# Side-chain changes in an antibody Fv modelled against a bacterial DUF4911 domain-containing protein

Target sequence: MKPEAPGVPVEAGAPFTVESVGSDQLVRLHFFVPRAAVSTTRFILEGYDHLGVQTSEPGSSHVTWTVPAALRPDAEALLADLLTRLR

Starting Fv: VH: QVQLQQSGAEVKKPGESLKISCEASGYTFTEDPIGWVRQMPGKGLEWMGIIFLNVDYTRYSPPFQGQVTITADRSITTAYLEWSSLKASDTAMYYCARAHDGDGFDGFDPWGQGTLVTVSS VL: DIQMTQSPDSLAVSLGERATINCESSQTLYSAQYGRNSLAWYQQKPGQPPKLLISWASTLASGVPDRFSGSGSGTSFTLTISSLQAEDVAVYYCQQGKGLPFTFGQGTRLEIK

Predicted starting complex, target first:
Amino acid sequence: MKPEAPGVPVEAGAPFTVESVGSDQLVRLHFFVPRAAVSTTRFILEGYDHLGVQTSEPGSSHVTWTVPAALRPDAEALLADLLTRLR
Amino acid sequence: QVQLQQSGAEVKKPGESLKISCEASGYTFTEDPIGWVRQMPGKGLEWMGIIFLNVDYTRYSPPFQGQVTITADRSITTAYLEWSSLKASDTAMYYCARAHDGDGFDGFDPWGQGTLVTVSS
Amino acid sequence: DIQMTQSPDSLAVSLGERATINCESSQTLYSAQYGRNSLAWYQQKPGQPPKLLISWASTLASGVPDRFSGSGSGTSFTLTISSLQAEDVAVYYCQQGKGLPFTFGQGTRLEIK
């Protein structure tokens, strides 16, 4: 796992990175948003039943979505859409 | 200091369109979502939907999906609730409320004063 | 969706006595990200918008008298008014903020006995 530098904005094109979690069927999507948007991404993720769990350090702009590998395409599509709208 | 000011009461007929407004002041508009809540006469509170203003993303409670549209205009710090074709069953009080979201959701505070919508023939 | 159920639907309590309102959720309201339960309480007097009383199950909102308190965790929560005042006559609602769609309890009407 490689955290990106604190702060904003999220880079265009490939706005998040993907980390496979061991031999488990989980992946982590790492991205950055303004601190004011951290709760927004959580609310939106939690609104998609069982898609994933968001974590972040207090006060950090670095956000992680942990999702089942089987749901990775859905999670990536949602995240890409959200990050495009934050612009 | 933080205030939500809603547009005035409406008397409409079935089939007419309507767009009511909620103007925010006293905080950075894009930082906190705006939710809409319906209260039918003599009934409880029903969450209709929410707009996340920093992403222009909207979620609806299932009964309201496709029945109303929530939008916002950031340039005048205003959120809207819109019907394309009102029904008599849309008669209710409608509140907007700020989903205060510091380190997580702190509840809806403040609420607008409400907009009474009466739909009758 | 997370269902919220309040009990009782109404109650009458004598001035100065304790009033207790319960709220049950169909799923846990504990947020792992914030380490707290995402449950709010609101008061609504006739002709007025709802007013936030308590957030995160137990945190009093600004300007709310300390006779109001909230407790509970997981799926079971309680609003307590330690010494009922005349101005506390209202309908009280719980509301979960754990997941979308947000949902309210059906409301509890509090009256003076």

HC and LC mark heavy- and light-chain residues, numbered sequentially along each chain; unprefixed residues belong to the target. All structures and binding outcomes were computational estimates, and none was measured.

The site centered on a helical face bearing T40, F43 and I44. In the starting design, the first baseline, HC F52 lay against these residues, while HC F105 and LC F102 also met F43. CDR-H2 extended to R85 and L86, and CDR-L1 to R42.

## HC G102E

HC G102E performed on a par with the baseline in silico. Neither residue at this CDR-H3 position held a steady target contact, so the added carboxylate had no partner. The change was not kept.

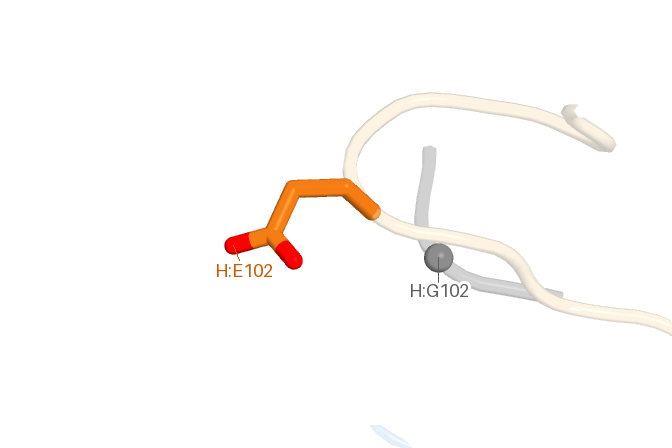
HC G102E, with no target residue near enough to draw; close-ups show old side chains in gray, new ones in orange and target residues in blue. Each close-up shows one of several predicted models, with close polar atoms joined by dashes; the text follows the consensus of the predictions, so the two can differ.

## HC G104I and LC F102S

HC G104I with LC F102S underperformed in silico. HC G104 had grazed S39 and LC F102 had rested on F43, but the variant could not be placed reliably. Either crowding by isoleucine or loss of the aromatic contact could have been responsible.

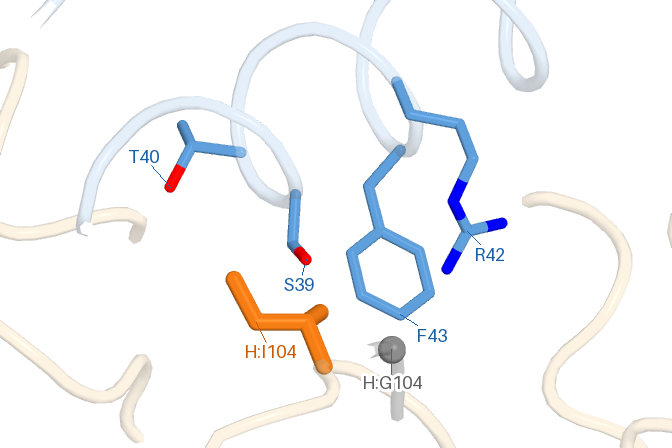
HC G104I near S39, T40, R42 and F43, with the variant overlaid on the earlier pose.

## HC R59N and HC D101S

Combining HC R59N and HC D101S left computed performance about level, and neither was retained. The hydrogen bonds from HC R59 to the G47 backbone and from HC D101 to S39 disappeared. New bonds elsewhere, including a salt bridge from HC D56 to R87, may have compensated.

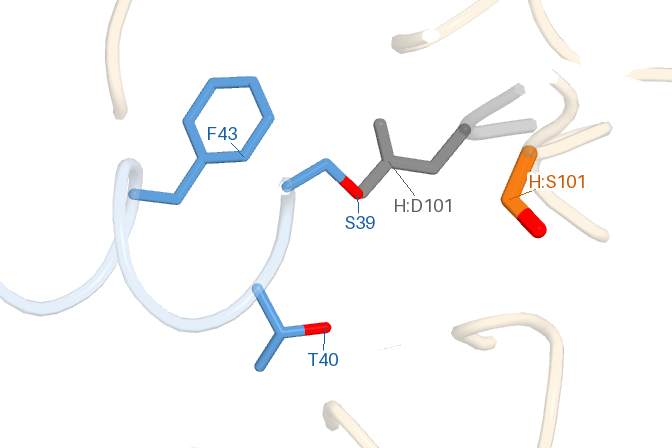
HC D101S beside S39, T40 and F43.

## HC E31L and HC V55Y

The variant carrying HC E31L and HC V55Y underperformed the baseline in silico. HC E31 had contacted A36, and HC V55 had sat among T40, R85 and L86. Tyrosine may have been too large there, but the pose was uncertain and the changes were not separated.

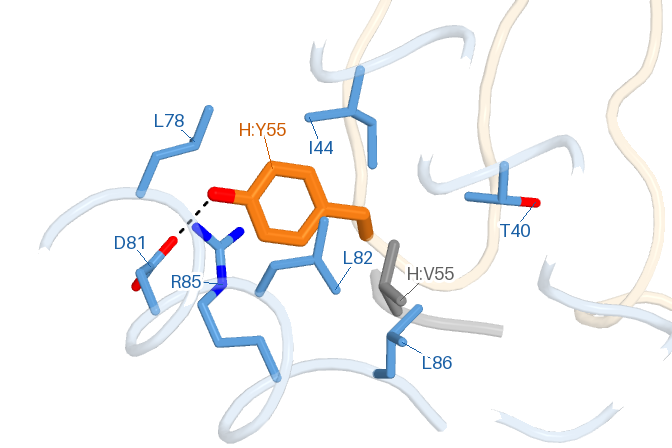
HC V55Y with T40, I44, L82, R85 and L86.

## HC V55I and HC Y57F

Together, HC V55I and HC Y57F underperformed in silico. The first enlarged the side chain beside T40 and L86; the second removed the hydroxyl from a ring lying on I44. Although both were conservative, no dependable pose emerged to explain the decline.

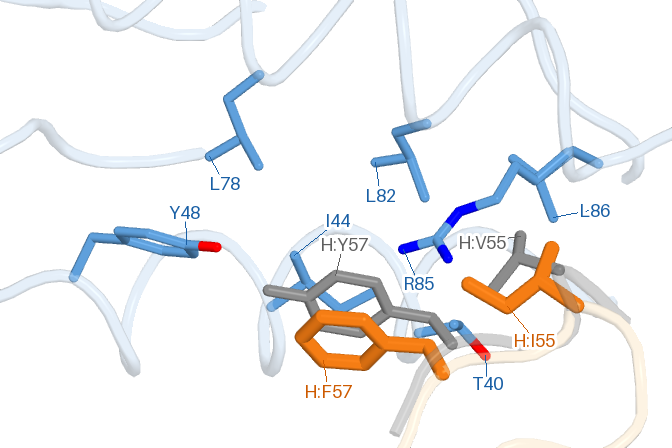
HC V55I and HC Y57F among T40, I44, Y48, R85 and L86.

## HC Y57G

On its own, HC Y57G underperformed in silico. Glycine removed the ring that had covered I44, and the model no longer settled on a convincing pose. This suggested that the tyrosine helped anchor CDR-H2.

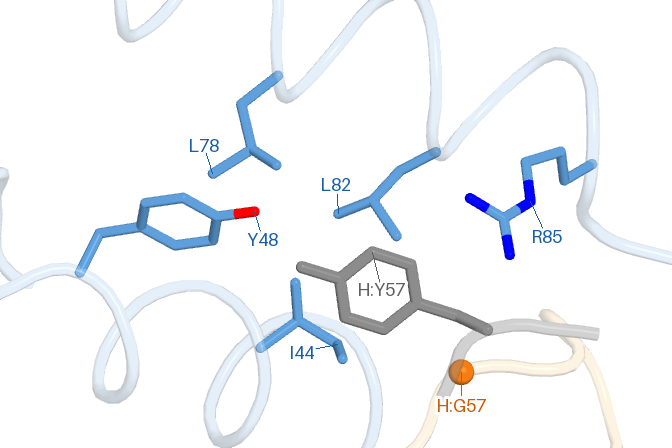
HC Y57G facing I44, Y48, L78, L82 and R85.

## HC D103E and LC L100F

HC D103E with LC L100F outperformed the baseline in silico, and both were carried forward. LC L100 had only brushed F43 and G47, whereas phenylalanine lay against G47 and Y48 and formed a backbone-to-backbone hydrogen bond with G47. The pose shifted, and HC R59 gained a hydrogen bond to Y48.

HC position 103 had no steady contact before or after. The larger aromatic surface in CDR-L3 was therefore a plausible explanation, but neither change was tested alone.

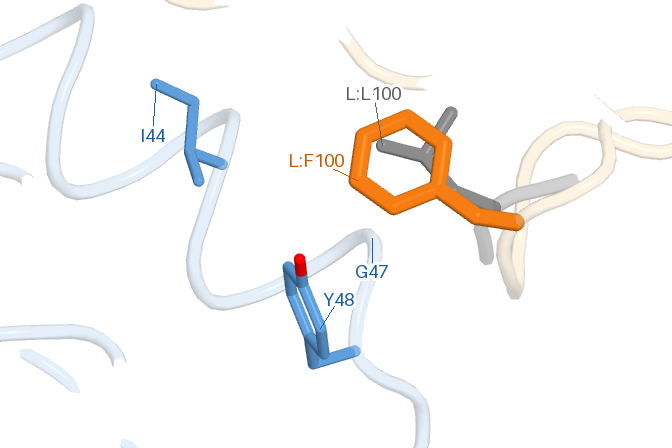
LC L100F beside I44, G47 and Y48, with the old binder overlaid on the new pose.

## HC Y57Q and LC Q33M

Pairing HC Y57Q with LC Q33M underperformed the new baseline by a wide margin in silico. HC Y57 had contacted I44, L78, L82 and R85 and hydrogen-bonded to Y48, while LC Q33 had bonded to the Q54 backbone. Glutamine lacked the former's ring and methionine the latter's amide. With no reliable pose, their effects remained unresolved.

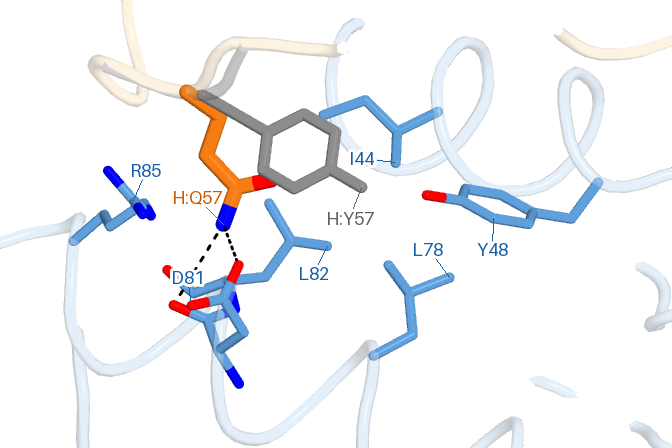
HC Y57Q with I44, Y48, L78, L82 and R85.

## HC D101A

In silico, HC D101A outperformed the baseline and replaced it. Aspartate had hydrogen-bonded to S39 and T40; alanine made only light contact with those residues and F43. The bonds may not have repaid the cost of stripping water from a carboxylate. Serine had also removed this charge without a net gain, but alongside HC R59N and on an earlier baseline.

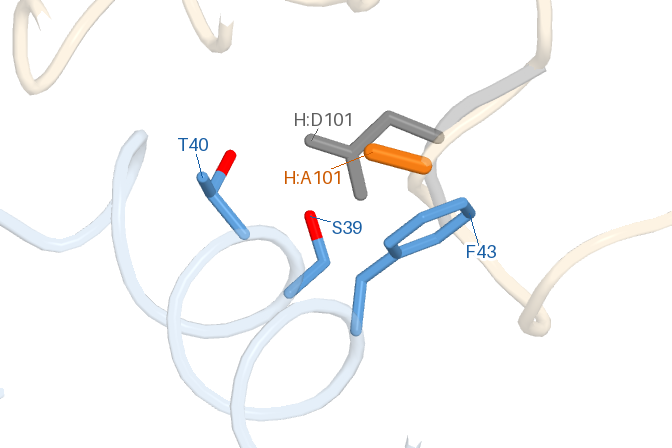
HC D101A next to S39, T40 and F43.

## HC F105P

HC F105P outperformed the baseline in silico and was retained. Proline kept the contact with F43 and added one with E46, while HC P33 and HC I50 also came to rest on F43. The compact ring may have let neighboring residues close around F43, or stiffened CDR-H3 in a suitable shape.

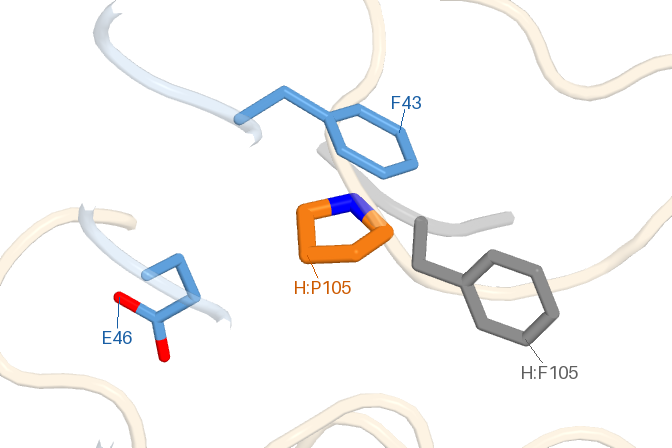
HC F105P against F43 and E46.

## HC V55S

The single change HC V55S strongly underperformed in silico. Valine had touched T40 and L86, but serine reached only L86. HC D56 also lost its hydrogen bond to R85, and HC Y57 its contact with L82. Valine's nonpolar branch apparently helped seat this stretch of CDR-H2.

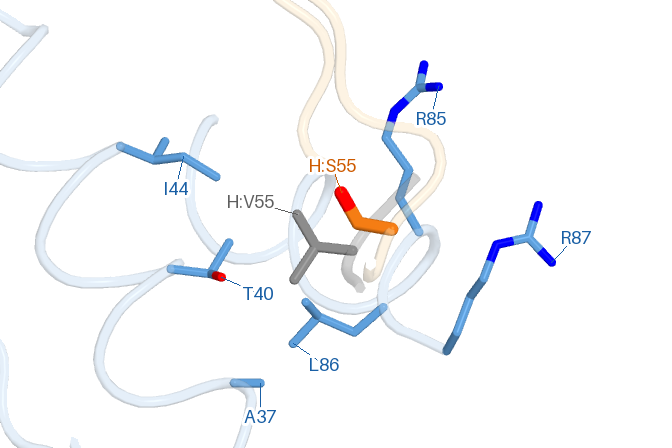
HC V55S near T40, R85, L86 and R87.

## LC Q33R

With LC Q33R, the design underperformed markedly in silico. Glutamine had hydrogen-bonded to E46 and the backbones of R42 and Q54. Arginine kept the Q54 bond and formed a salt bridge with E46, but brought positive charge close to R42. The LC K98 salt bridge to E46 and the LC Y34 bond to the F43 backbone were lost. Repulsion and competition for E46 probably outweighed the new pairing.

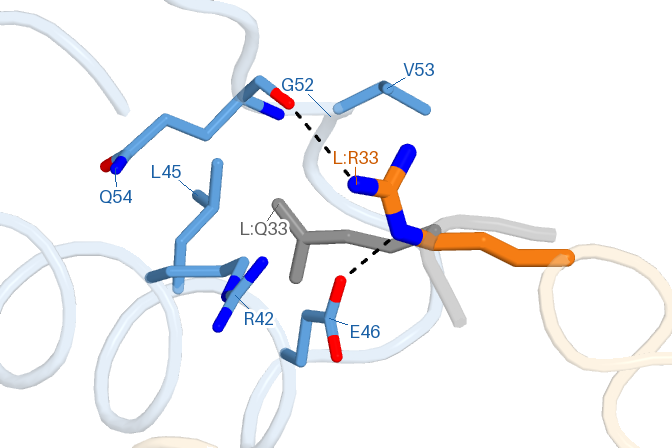
LC Q33R among R42, E46, V53 and Q54.

## HC E31D and LC Q33S

HC E31D plus LC Q33S roughly matched the baseline in silico and was not adopted. HC position 31 remained at the fringe near T40. Serine gave up glutamine's contacts with E46, V53 and Q54 but hydrogen-bonded to R42, suggesting that a smaller neutral polar residue could serve here.

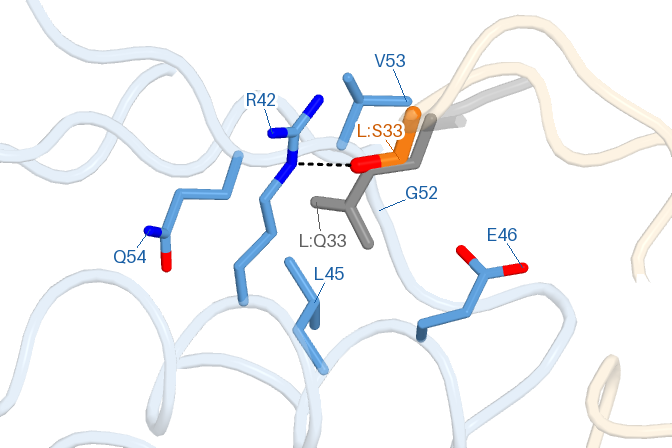
LC Q33S with R42, E46, V53 and Q54.

## HC D56E and HC A101W

A large underperformance in silico followed HC D56E with HC A101W. Aspartate had bonded to R85 through its backbone and formed a salt bridge with R87; glutamate merely skimmed R85. Tryptophan extended alanine's S39 contact to F43, but the pose shifted and HC N54 lost its bonds to A36 and T40. The lost salt bridge, the added bulk or both could have contributed.

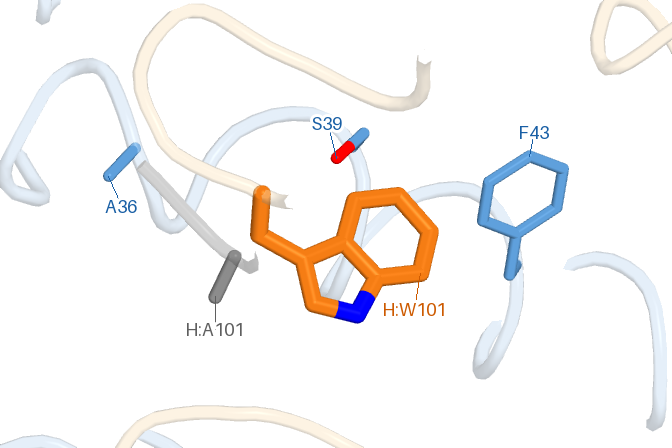
HC A101W near A36, S39 and F43, with the old binder overlaid on the new pose.

## HC N54L

HC N54L made little difference in silico and was set aside. Asparagine had hydrogen-bonded to T40 and the backbones of A36 and R87, whereas leucine simply leaned on A37. The contacts did not explain why losing these bonds cost so little.

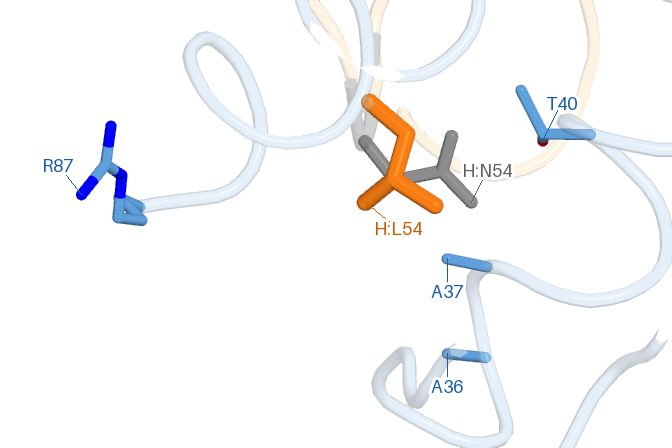
HC N54L beside A36, A37, T40 and R87.

## HC Y57V

HC Y57V substantially underperformed the baseline in silico. Tyrosine had spanned I44, L82 and R85 and hydrogen-bonded to Y48; valine yielded no trustworthy pose. Nonpolar character alone seemed insufficient, and the full set of variants here was consistent with a need for both ring and hydroxyl.

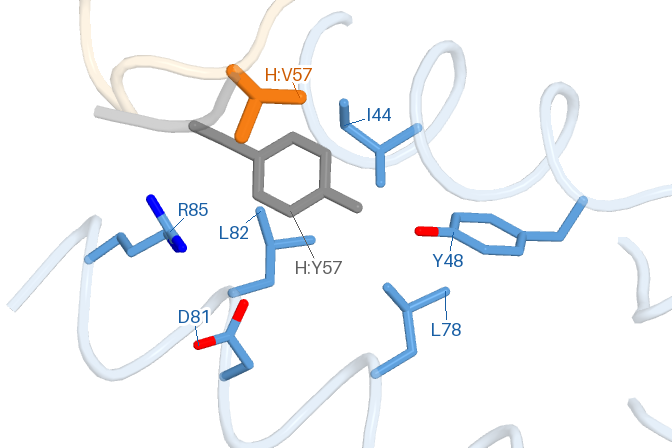
HC Y57V facing I44, Y48, L82 and R85.

## Final design and target preferences

The best design carried HC D101A, HC D103E, HC F105P and LC L100F. It far outperformed the starting Fv in silico, although its predicted interface was only moderately confident.

Final Fv: VH: QVQLQQSGAEVKKPGESLKISCEASGYTFTEDPIGWVRQMPGKGLEWMGIIFLNVDYTRYSPPFQGQVTITADRSITTAYLEWSSLKASDTAMYYCARAHAGEGPDGFDPWGQGTLVTVSS VL: DIQMTQSPDSLAVSLGERATINCESSQTLYSAQYGRNSLAWYQQKPGQPPKLLISWASTLASGVPDRFSGSGSGTSFTLTISSLQAEDVAVYYCQQGKGFPFTFGQGTRLEIK

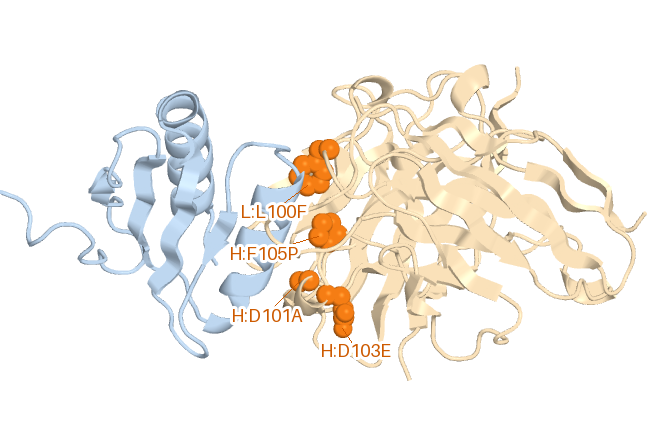
The final complex, with the target in pale blue, the binder in pale orange and side chains that differ from the start as orange spheres.

The predictions favored a close nonpolar enclosure of F43, including HC F52, LC F102 and a compact proline at HC 105, with a small uncharged residue at HC 101 beside S39. The clearest preferences in CDR-H2 were for tyrosine at HC 57, against I44, Y48 and L82, and valine at HC 55, between T40 and L86. Support for phenylalanine at LC 100 over G47 and Y48, and for aspartate at HC 56 opposite R87, came only from paired changes. Near R42, a neutral hydrogen-bonding residue suited LC 33.

The predictions argued against replacing HC Y57, putting serine at HC 55, adding positive charge beside R42 and, less certainly, adding bulk at HC 55, 101 or 104. Extra hydrogen bonds or salt bridges did not by themselves improve predicted binding.